Biochemist: The target is molybdopterin converting factor subunit 1 from Marinomonas: MHKLDVVFFASLRESLGKEKVTIELDKVTSIEEIKQAVASLLDNPDPLFEEGIQASIDYNFARDSSKVDPESVKEVAFFPPVTGG

The starting binder is a nanobody: QVQLVESGGGLVQAGGSLKVSCAASGRTSSIYDMAWFRQAPGKEREFVSGIYWSGIAIYADSVKGRFTISRDNTKNTVSLQMDSLKPEDTAVYYCAAASKNYYLNRLTPKNGYWGQGTQVTVSS

In silico complex, binder last:
Amino acid sequence: MHKLDVVFFASLRESLGKEKVTIELDKVTSIEEIKQAVASLLDNPDPLFEEGIQASIDYNFARDSSKVDPESVKEVAFFPPVTGG
Amino acid sequence: QVQLVESGGGLVQAGGSLKVSCAASGRTSSIYDMAWFRQAPGKEREFVSGIYWSGIAIYADSVKGRFTISRDNTKNTVSLQMDSLKPEDTAVYYCAAASKNYYLNRLTPKNGYWGQGTQVTVSS
Repeated sequence: MHKLDVVFFASLRESLGKEKVTIELDKVTSIEEIKQAVASLLDNPDPLFEEGIQASIDYNFARDSSKVDPESVKEVAFFPPVTGG
Repeated sequence: QVQLVESGGGLVQAGGSLKVSCAASGRTSSIYDMAWFRQAPGKEREFVSGIYWSGIAIYADSVKGRFTISRDNTKNTVSLQMDSLKPEDTAVYYCAAASKNYYLNRLTPKNGYWGQGTQVTVSS
């Protein structure tokens, strides 16, 4: 099992009340599956599933279908859309 | 129907280790995600750890770094290796399972399958 930090930024961090959670995985998975798993570590996961929430894999923008390889990826982040784009 | 049976509980000294296991039988094709909960005397049941069909594992803060969940989907079993045990880990440990699309930490008797529990006692 590899550890993966899942980090929340900006207003999403404030809405969730957490800056970071850590999960473990041993095979390639997707951002969508990671989002579902981290929701079980949050008191109120609703802000994570709002439209426009963005993701990154090791600081590169990602989609819900993007793959995460636990052998190479150390961080996934979620954050709200930036105002003005 | 799905039946879950826990095993491996017992008495262990503080600082010790114990492994509990849960075997699922019956209509196991409806089971995707599995979890461990525990309940100490006089306390509410609490989430300990979960493992998704995808292989993602999650842990409650109180056990992170000490407990390791593992799963064998070919045998429909989930195990919890518990290291560095403390007296406050003393509880009945319950296995639970759900179909997909449930938050594992929010499983209840009405929306998940549950075992009968196995007692873990950690002496000081």

Where do they meet?

Structural biologist: Binder CDR2 lies against a target strand (I23, E24) and helix (E33 to L41), while CDR3 reaches S40, L42, D43 and P45. Numbering is sequential along each chain; every residue I name below 50 is the target's, and the rest are the binder's. All structures and binding effects are computed, not measured.

Biochemist: Does Y to R at position 59 bind better or worse than the start?

Structural biologist: Worse; predicted binding drops. Y59 rests against target E24. Arginine forms a salt bridge there but sits near positive K3, and binder I58 loses I23. Those costs may outweigh the gains, which include a bridge from K100 to E33.

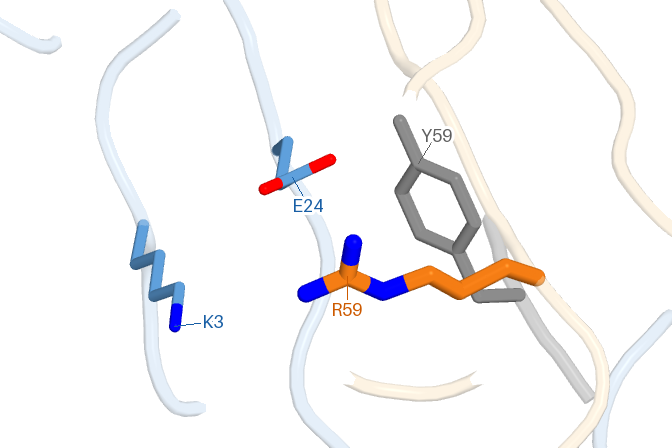
Y to R at position 59 near target K3 and E24, with the old side chain gray, the new orange and target residues blue. Dashes in these pictures mark polar contacts in a single prediction; a bond that most other predictions lack is treated as absent in the text.

Biochemist: Does combining Y to W at 52, S to N at 54, Y to T at 59 and R to A at 106 outperform the start?

Structural biologist: No, it is predicted to underperform badly. Y52 normally hydrogen-bonds to target S40, and R106 to the L42 and D43 backbone. No reliable placement emerges, and no single mutation can be blamed.

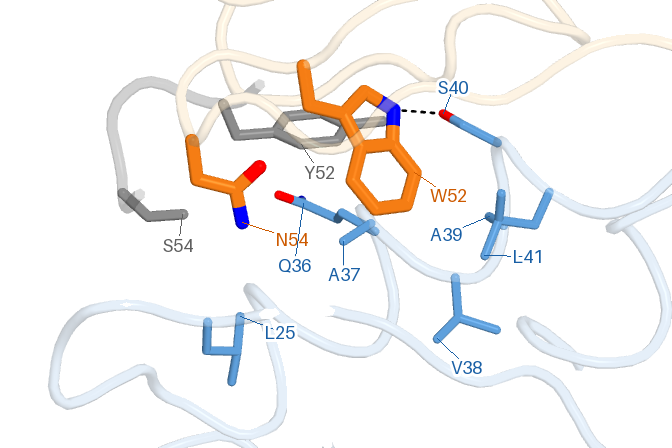
Y to W at 52 and S to N at 54, with target Q36 through L41.

Biochemist: Does L to I at position 104 weaken the interaction?

Structural biologist: Yes, severely in the prediction. The L104 backbone hydrogen-bonds to target S40, whereas the mutant finds no dependable pose. Isoleucine branches closer to the backbone, which might distort CDR3.

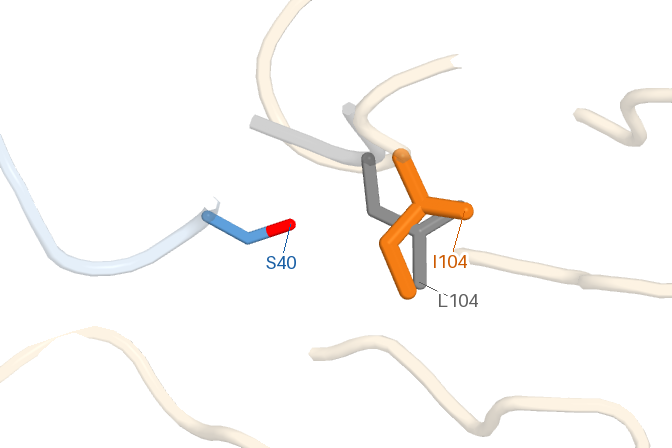
L to I at position 104, beside target S40.

Biochemist: Is S to I at position 54 better or worse?

Structural biologist: Much worse, as modelled. Serine only grazes target K27, T29 and E33, yet isoleucine leaves the docking uncertain. The contacts don't explain it.

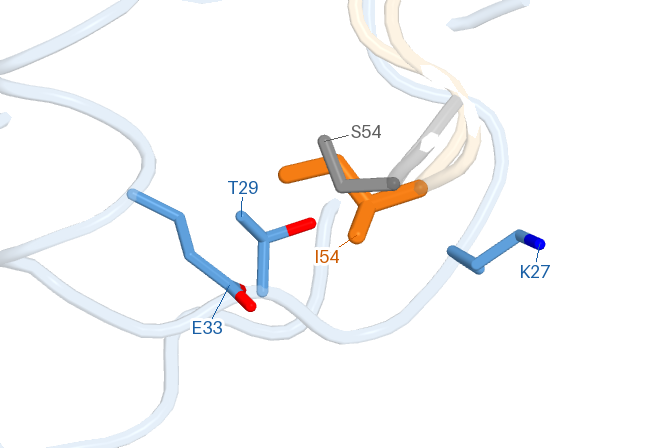
S to I at position 54, with target K27, T29 and E33.

Biochemist: Would Y to I at 52, S to P at 54, Y to F at 59 and N to V at 105 together beat the start?

Structural biologist: No, they are predicted to fall far short. No convincing complex forms. Both Y52 and N105 give up polar side chains that bond to target S40, but their effects can't be separated from the rest.

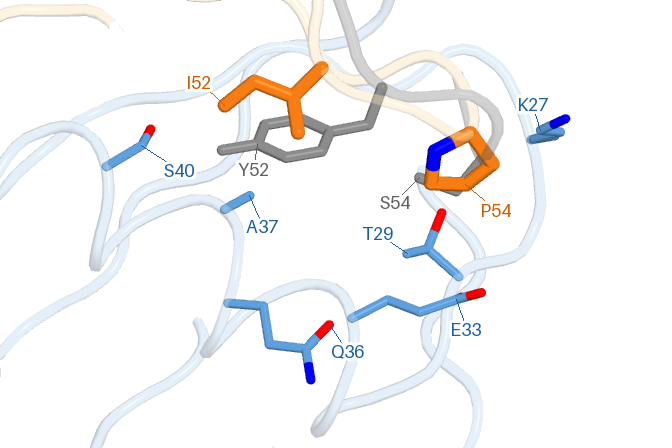
Y to I at 52 and S to P at 54, with target E33, Q36, A37 and S40.

Biochemist: Does G to N at position 55 weaken binding?

Structural biologist: No, predicted binding is essentially unaffected. Glycine skims the target around E24 to K27. Asparagine adds a hydrogen bond to D26, perhaps worth little because water competes for it.

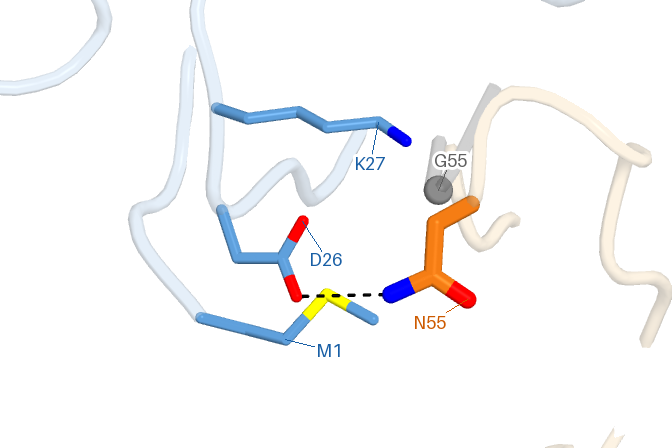
G to N at position 55, with target M1, D26 and K27.

Biochemist: How does S to Y at position 54 compare?

Structural biologist: Predicted binding is about the same. Tyrosine reaches further than serine, touching and hydrogen-bonding to target E33 and Q36, though binder I56 loses E33. So size alone is unlikely to explain isoleucine's result.

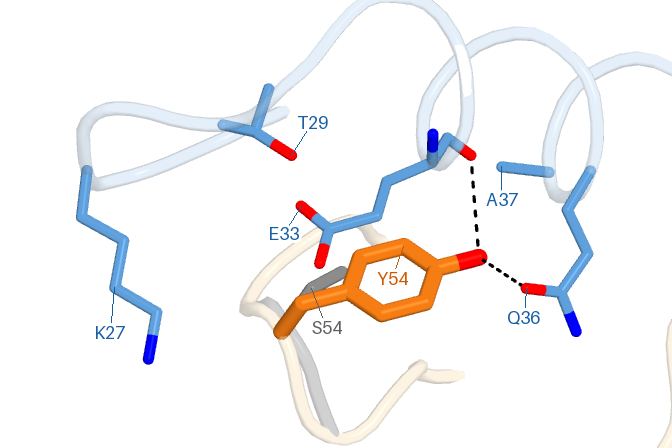
S to Y at position 54, with target E33, Q36 and A37.

Biochemist: Does A to R at position 57 outperform the start?

Structural biologist: Yes, it is predicted to, and becomes the working design. Arginine keeps alanine's backbone hydrogen bond with target E24, lies against M1 and forms a salt bridge with D26. Its length and charge plausibly suit this acidic edge.

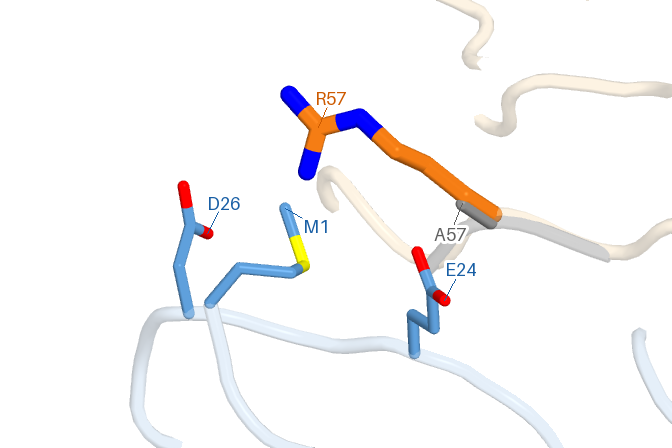
A to R at position 57, with target M1, E24 and D26.

Biochemist: Do Y to L at 52, R to N at 57, Y to S at 103 and R to M at 106 weaken that design?

Structural biologist: Yes, the computed loss is large. The set removes R57's charge and the Y103 ring that covers target A39, P45 and F49. Without a trustworthy pose, I can't apportion the loss.

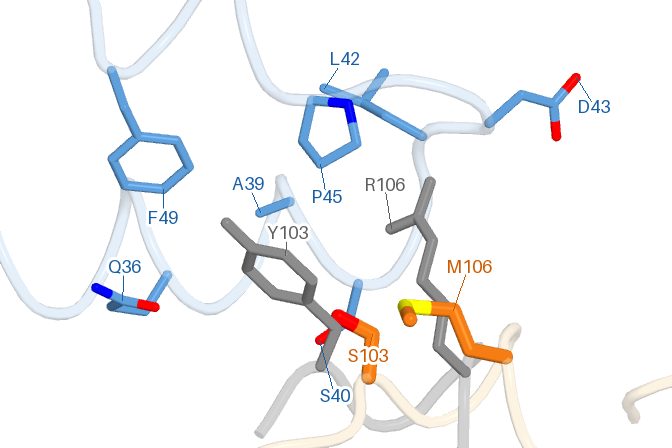
Y to S at 103 and R to M at 106, with target A39, D43, P45 and F49.

Biochemist: Better or worse with I to K at position 56?

Structural biologist: Far worse in the prediction. I56 nestles among target I23, E33, I34 and A37; the mutant has no settled pose. Burying a charge in this largely hydrophobic patch is probably costly.

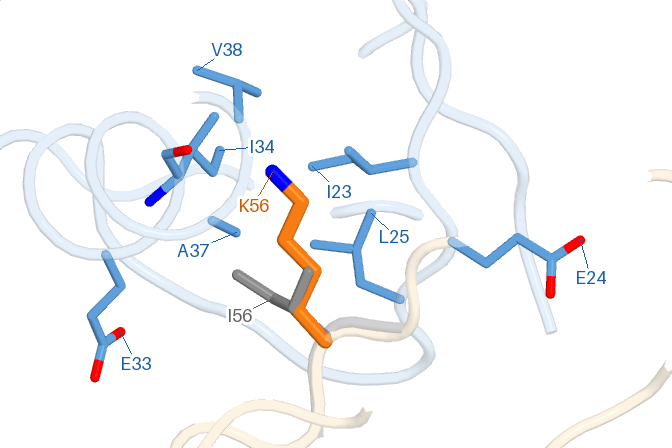
I to K at position 56, overlaid on the earlier design's pose, with target I23, E33, I34 and A37.

Biochemist: Does Y to H at position 103 beat the working design?

Structural biologist: No, predicted performance is on par. The smaller ring keeps target A39 and F49 but loses P45, suggesting that contact is dispensable.

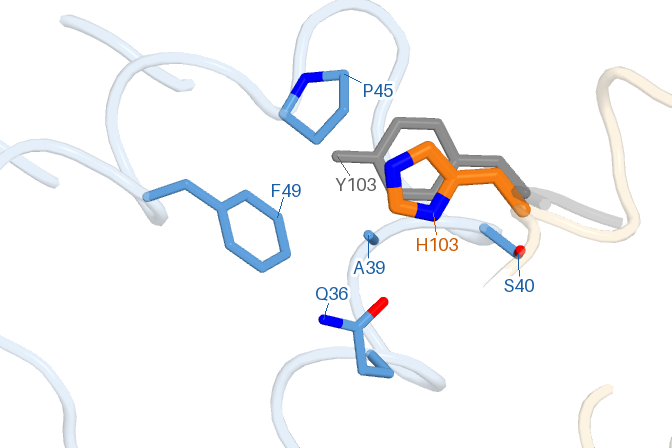
Y to H at position 103, with target A39, P45 and F49.

Biochemist: Do S to K at 54, R to K at 57, N to H at 105 and R to Y at 106 weaken the interaction?

Structural biologist: Yes, sharply, as computed. N105 and R106 ordinarily hydrogen-bond to the target backbone at S40, L42 and D43. This design can't be placed reliably, so the cause remains open.

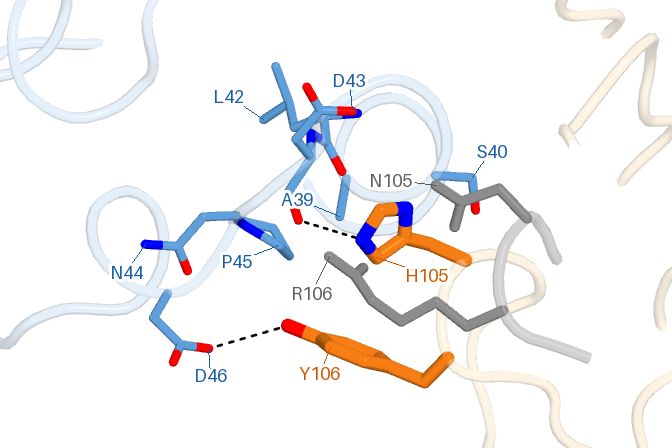
N to H at 105 and R to Y at 106, with target S40, L42, D43 and P45.

Biochemist: What about Y to G at 52, S to N at 54, G to S at 55 and Y to L at 59?

Structural biologist: Predicted binding drops steeply. Position 52 loses steady contact with the target, and 59 leaves E24, merely brushing L41. N54 meets E33, while S55 stays peripheral. Lost packing is a plausible cause, though no mutation is isolated.

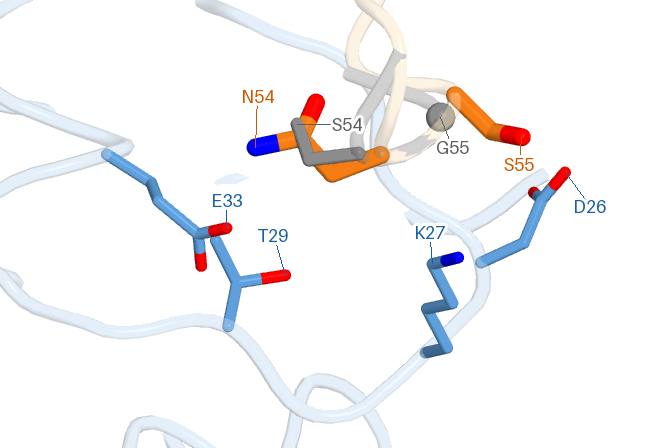
S to N at 54 and G to S at 55, with target D26, K27, T29 and E33.

Biochemist: Does I to S at position 58 outperform the working design?

Structural biologist: No, it underperforms greatly in the model. Serine keeps target L41 and hydrogen-bonds to S40 but abandons I23 and A37, and binder L104 loses its own bond to S40. A polar contact apparently can't replace this hydrophobic packing.

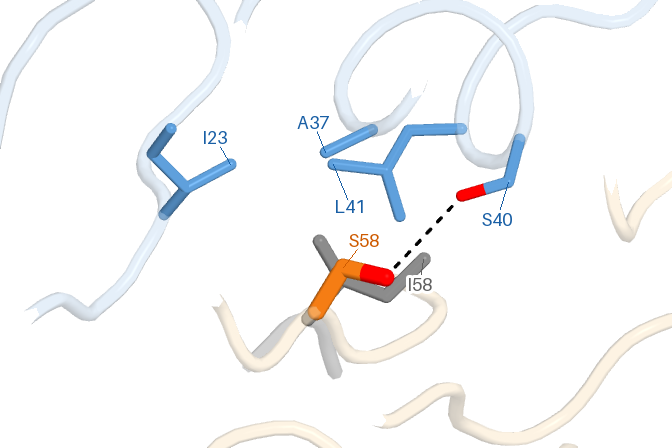
I to S at position 58, with target I23, A37, S40 and L41.

Biochemist: Does Y to L at position 52, alone, weaken binding?

Structural biologist: No, the predicted interaction tightens, making this the working design. Leucine gives up the hydrogen bond to target S40, keeps A37 and adds Q36, while binder S54 settles against E33. A compact hydrophobe seems to fit the helix better, even though it featured in a combination that fared poorly.

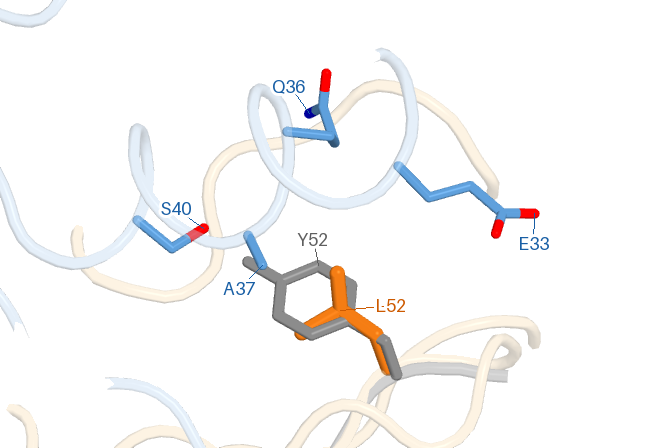
Y to L at position 52, with target E33, Q36, A37 and S40.

Biochemist: Are I to V at 58, N to R at 101, Y to P at 103 and R to Q at 106 better or worse together?

Structural biologist: Better; predicted binding improves, and all four carry forward. V58 retains target I23, A37 and L41. N101 hardly reaches Q36, whereas arginine lies against it and forms a salt bridge with E33. P103 keeps only A39, and Q106 loses the bonds to L42 and D43. The bridge may help, but credit belongs to the set.

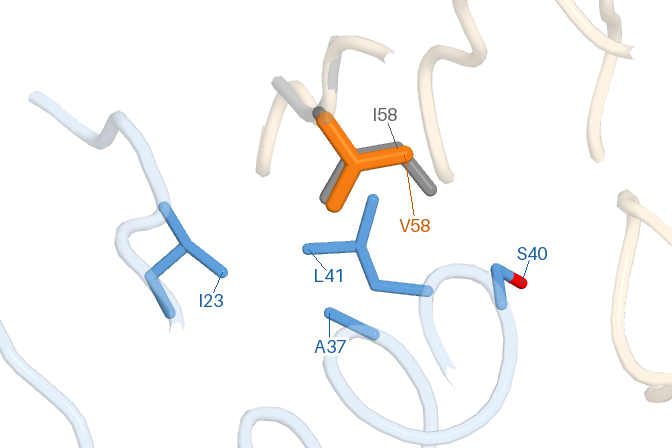
I to V at position 58, with target I23, A37, S40 and L41.

Biochemist: Does G to R at position 55 outperform that?

Structural biologist: No, the two are predicted to be level. Glycine makes little contact; arginine pairs with target D26 but also lies against positive K27, so attraction and repulsion may cancel.

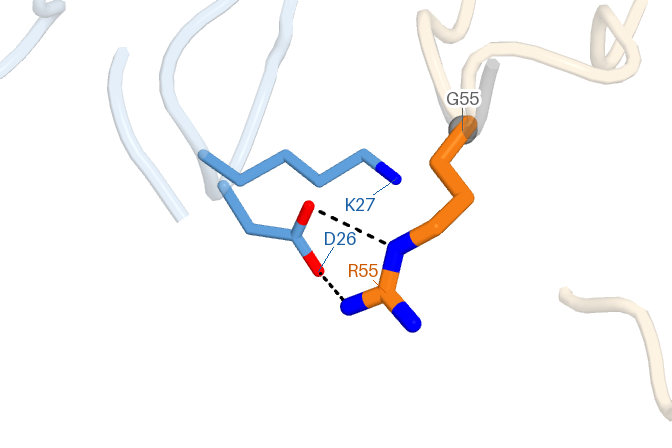
G to R at position 55, with target D26 and K27.

Biochemist: Do S to Q at 54, G to K at 55, Y to W at 59 and R to T at 101 weaken binding?

Structural biologist: Yes, heavily in the prediction. Threonine lacks the charge for R101's bridge to target E33, but with no credible pose, any of the four could contribute.

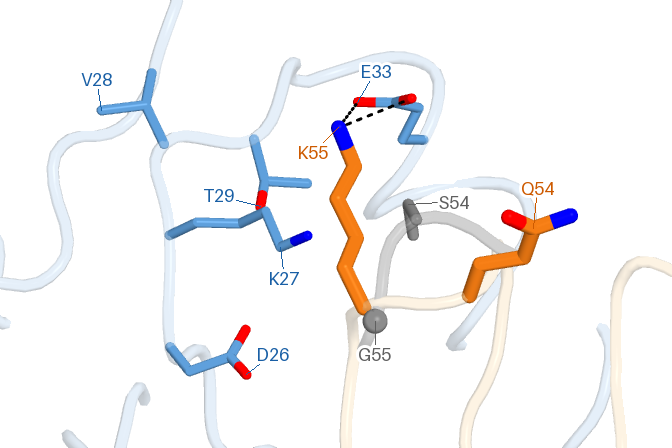
G to K at 55 and S to Q at 54, with target D26, K27, T29 and E33.

Biochemist: Which design is best overall?

Structural biologist: The one carrying L52, R57, V58, R101, P103 and Q106, confidently posed and predicted to bind far better than the start: QVQLVESGGGLVQAGGSLKVSCAASGRTSSIYDMAWFRQAPGKEREFVSGILWSGIRVYADSVKGRFTISRDNTKNTVSLQMDSLKPEDTAVYYCAAASKRYPLNQLTPKNGYWGQGTQVTVSS

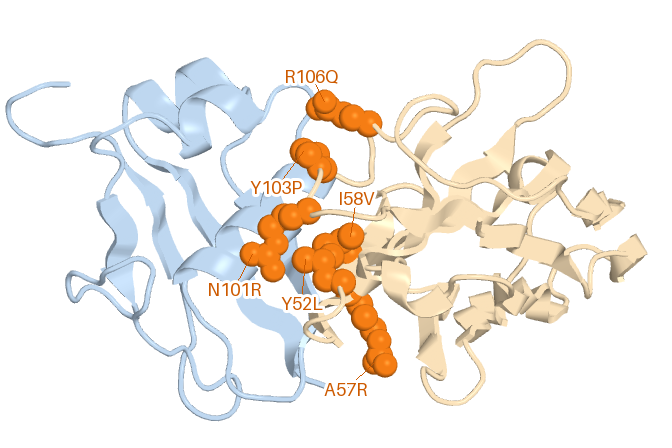
The final complex, with the target pale blue, the binder pale orange and side chains that differ from the start as orange spheres.

Biochemist: So what does this target want?

Structural biologist: The predictions favor a hydrophobic center: binder I56 and isoleucine or valine at 58 against target I23, I34, A37 and L41, with leucine at 52 on Q36 and A37. They favor arginine at 57, which keeps the backbone bond to E24 and touches M1, although its D26 bridge is absent from the final model. Arginine at 101 pairs with E33, but is supported only in combination.

They also favor keeping Y59 against E24, and L104 and N105 bonded to S40. Positions 55 and 103 look more tolerant, and extra polar contacts from 54 or 55 bring no clear predicted gain. The models argue against lysine at 56, serine at 58, arginine at 59, and isoleucine at 54 or 104.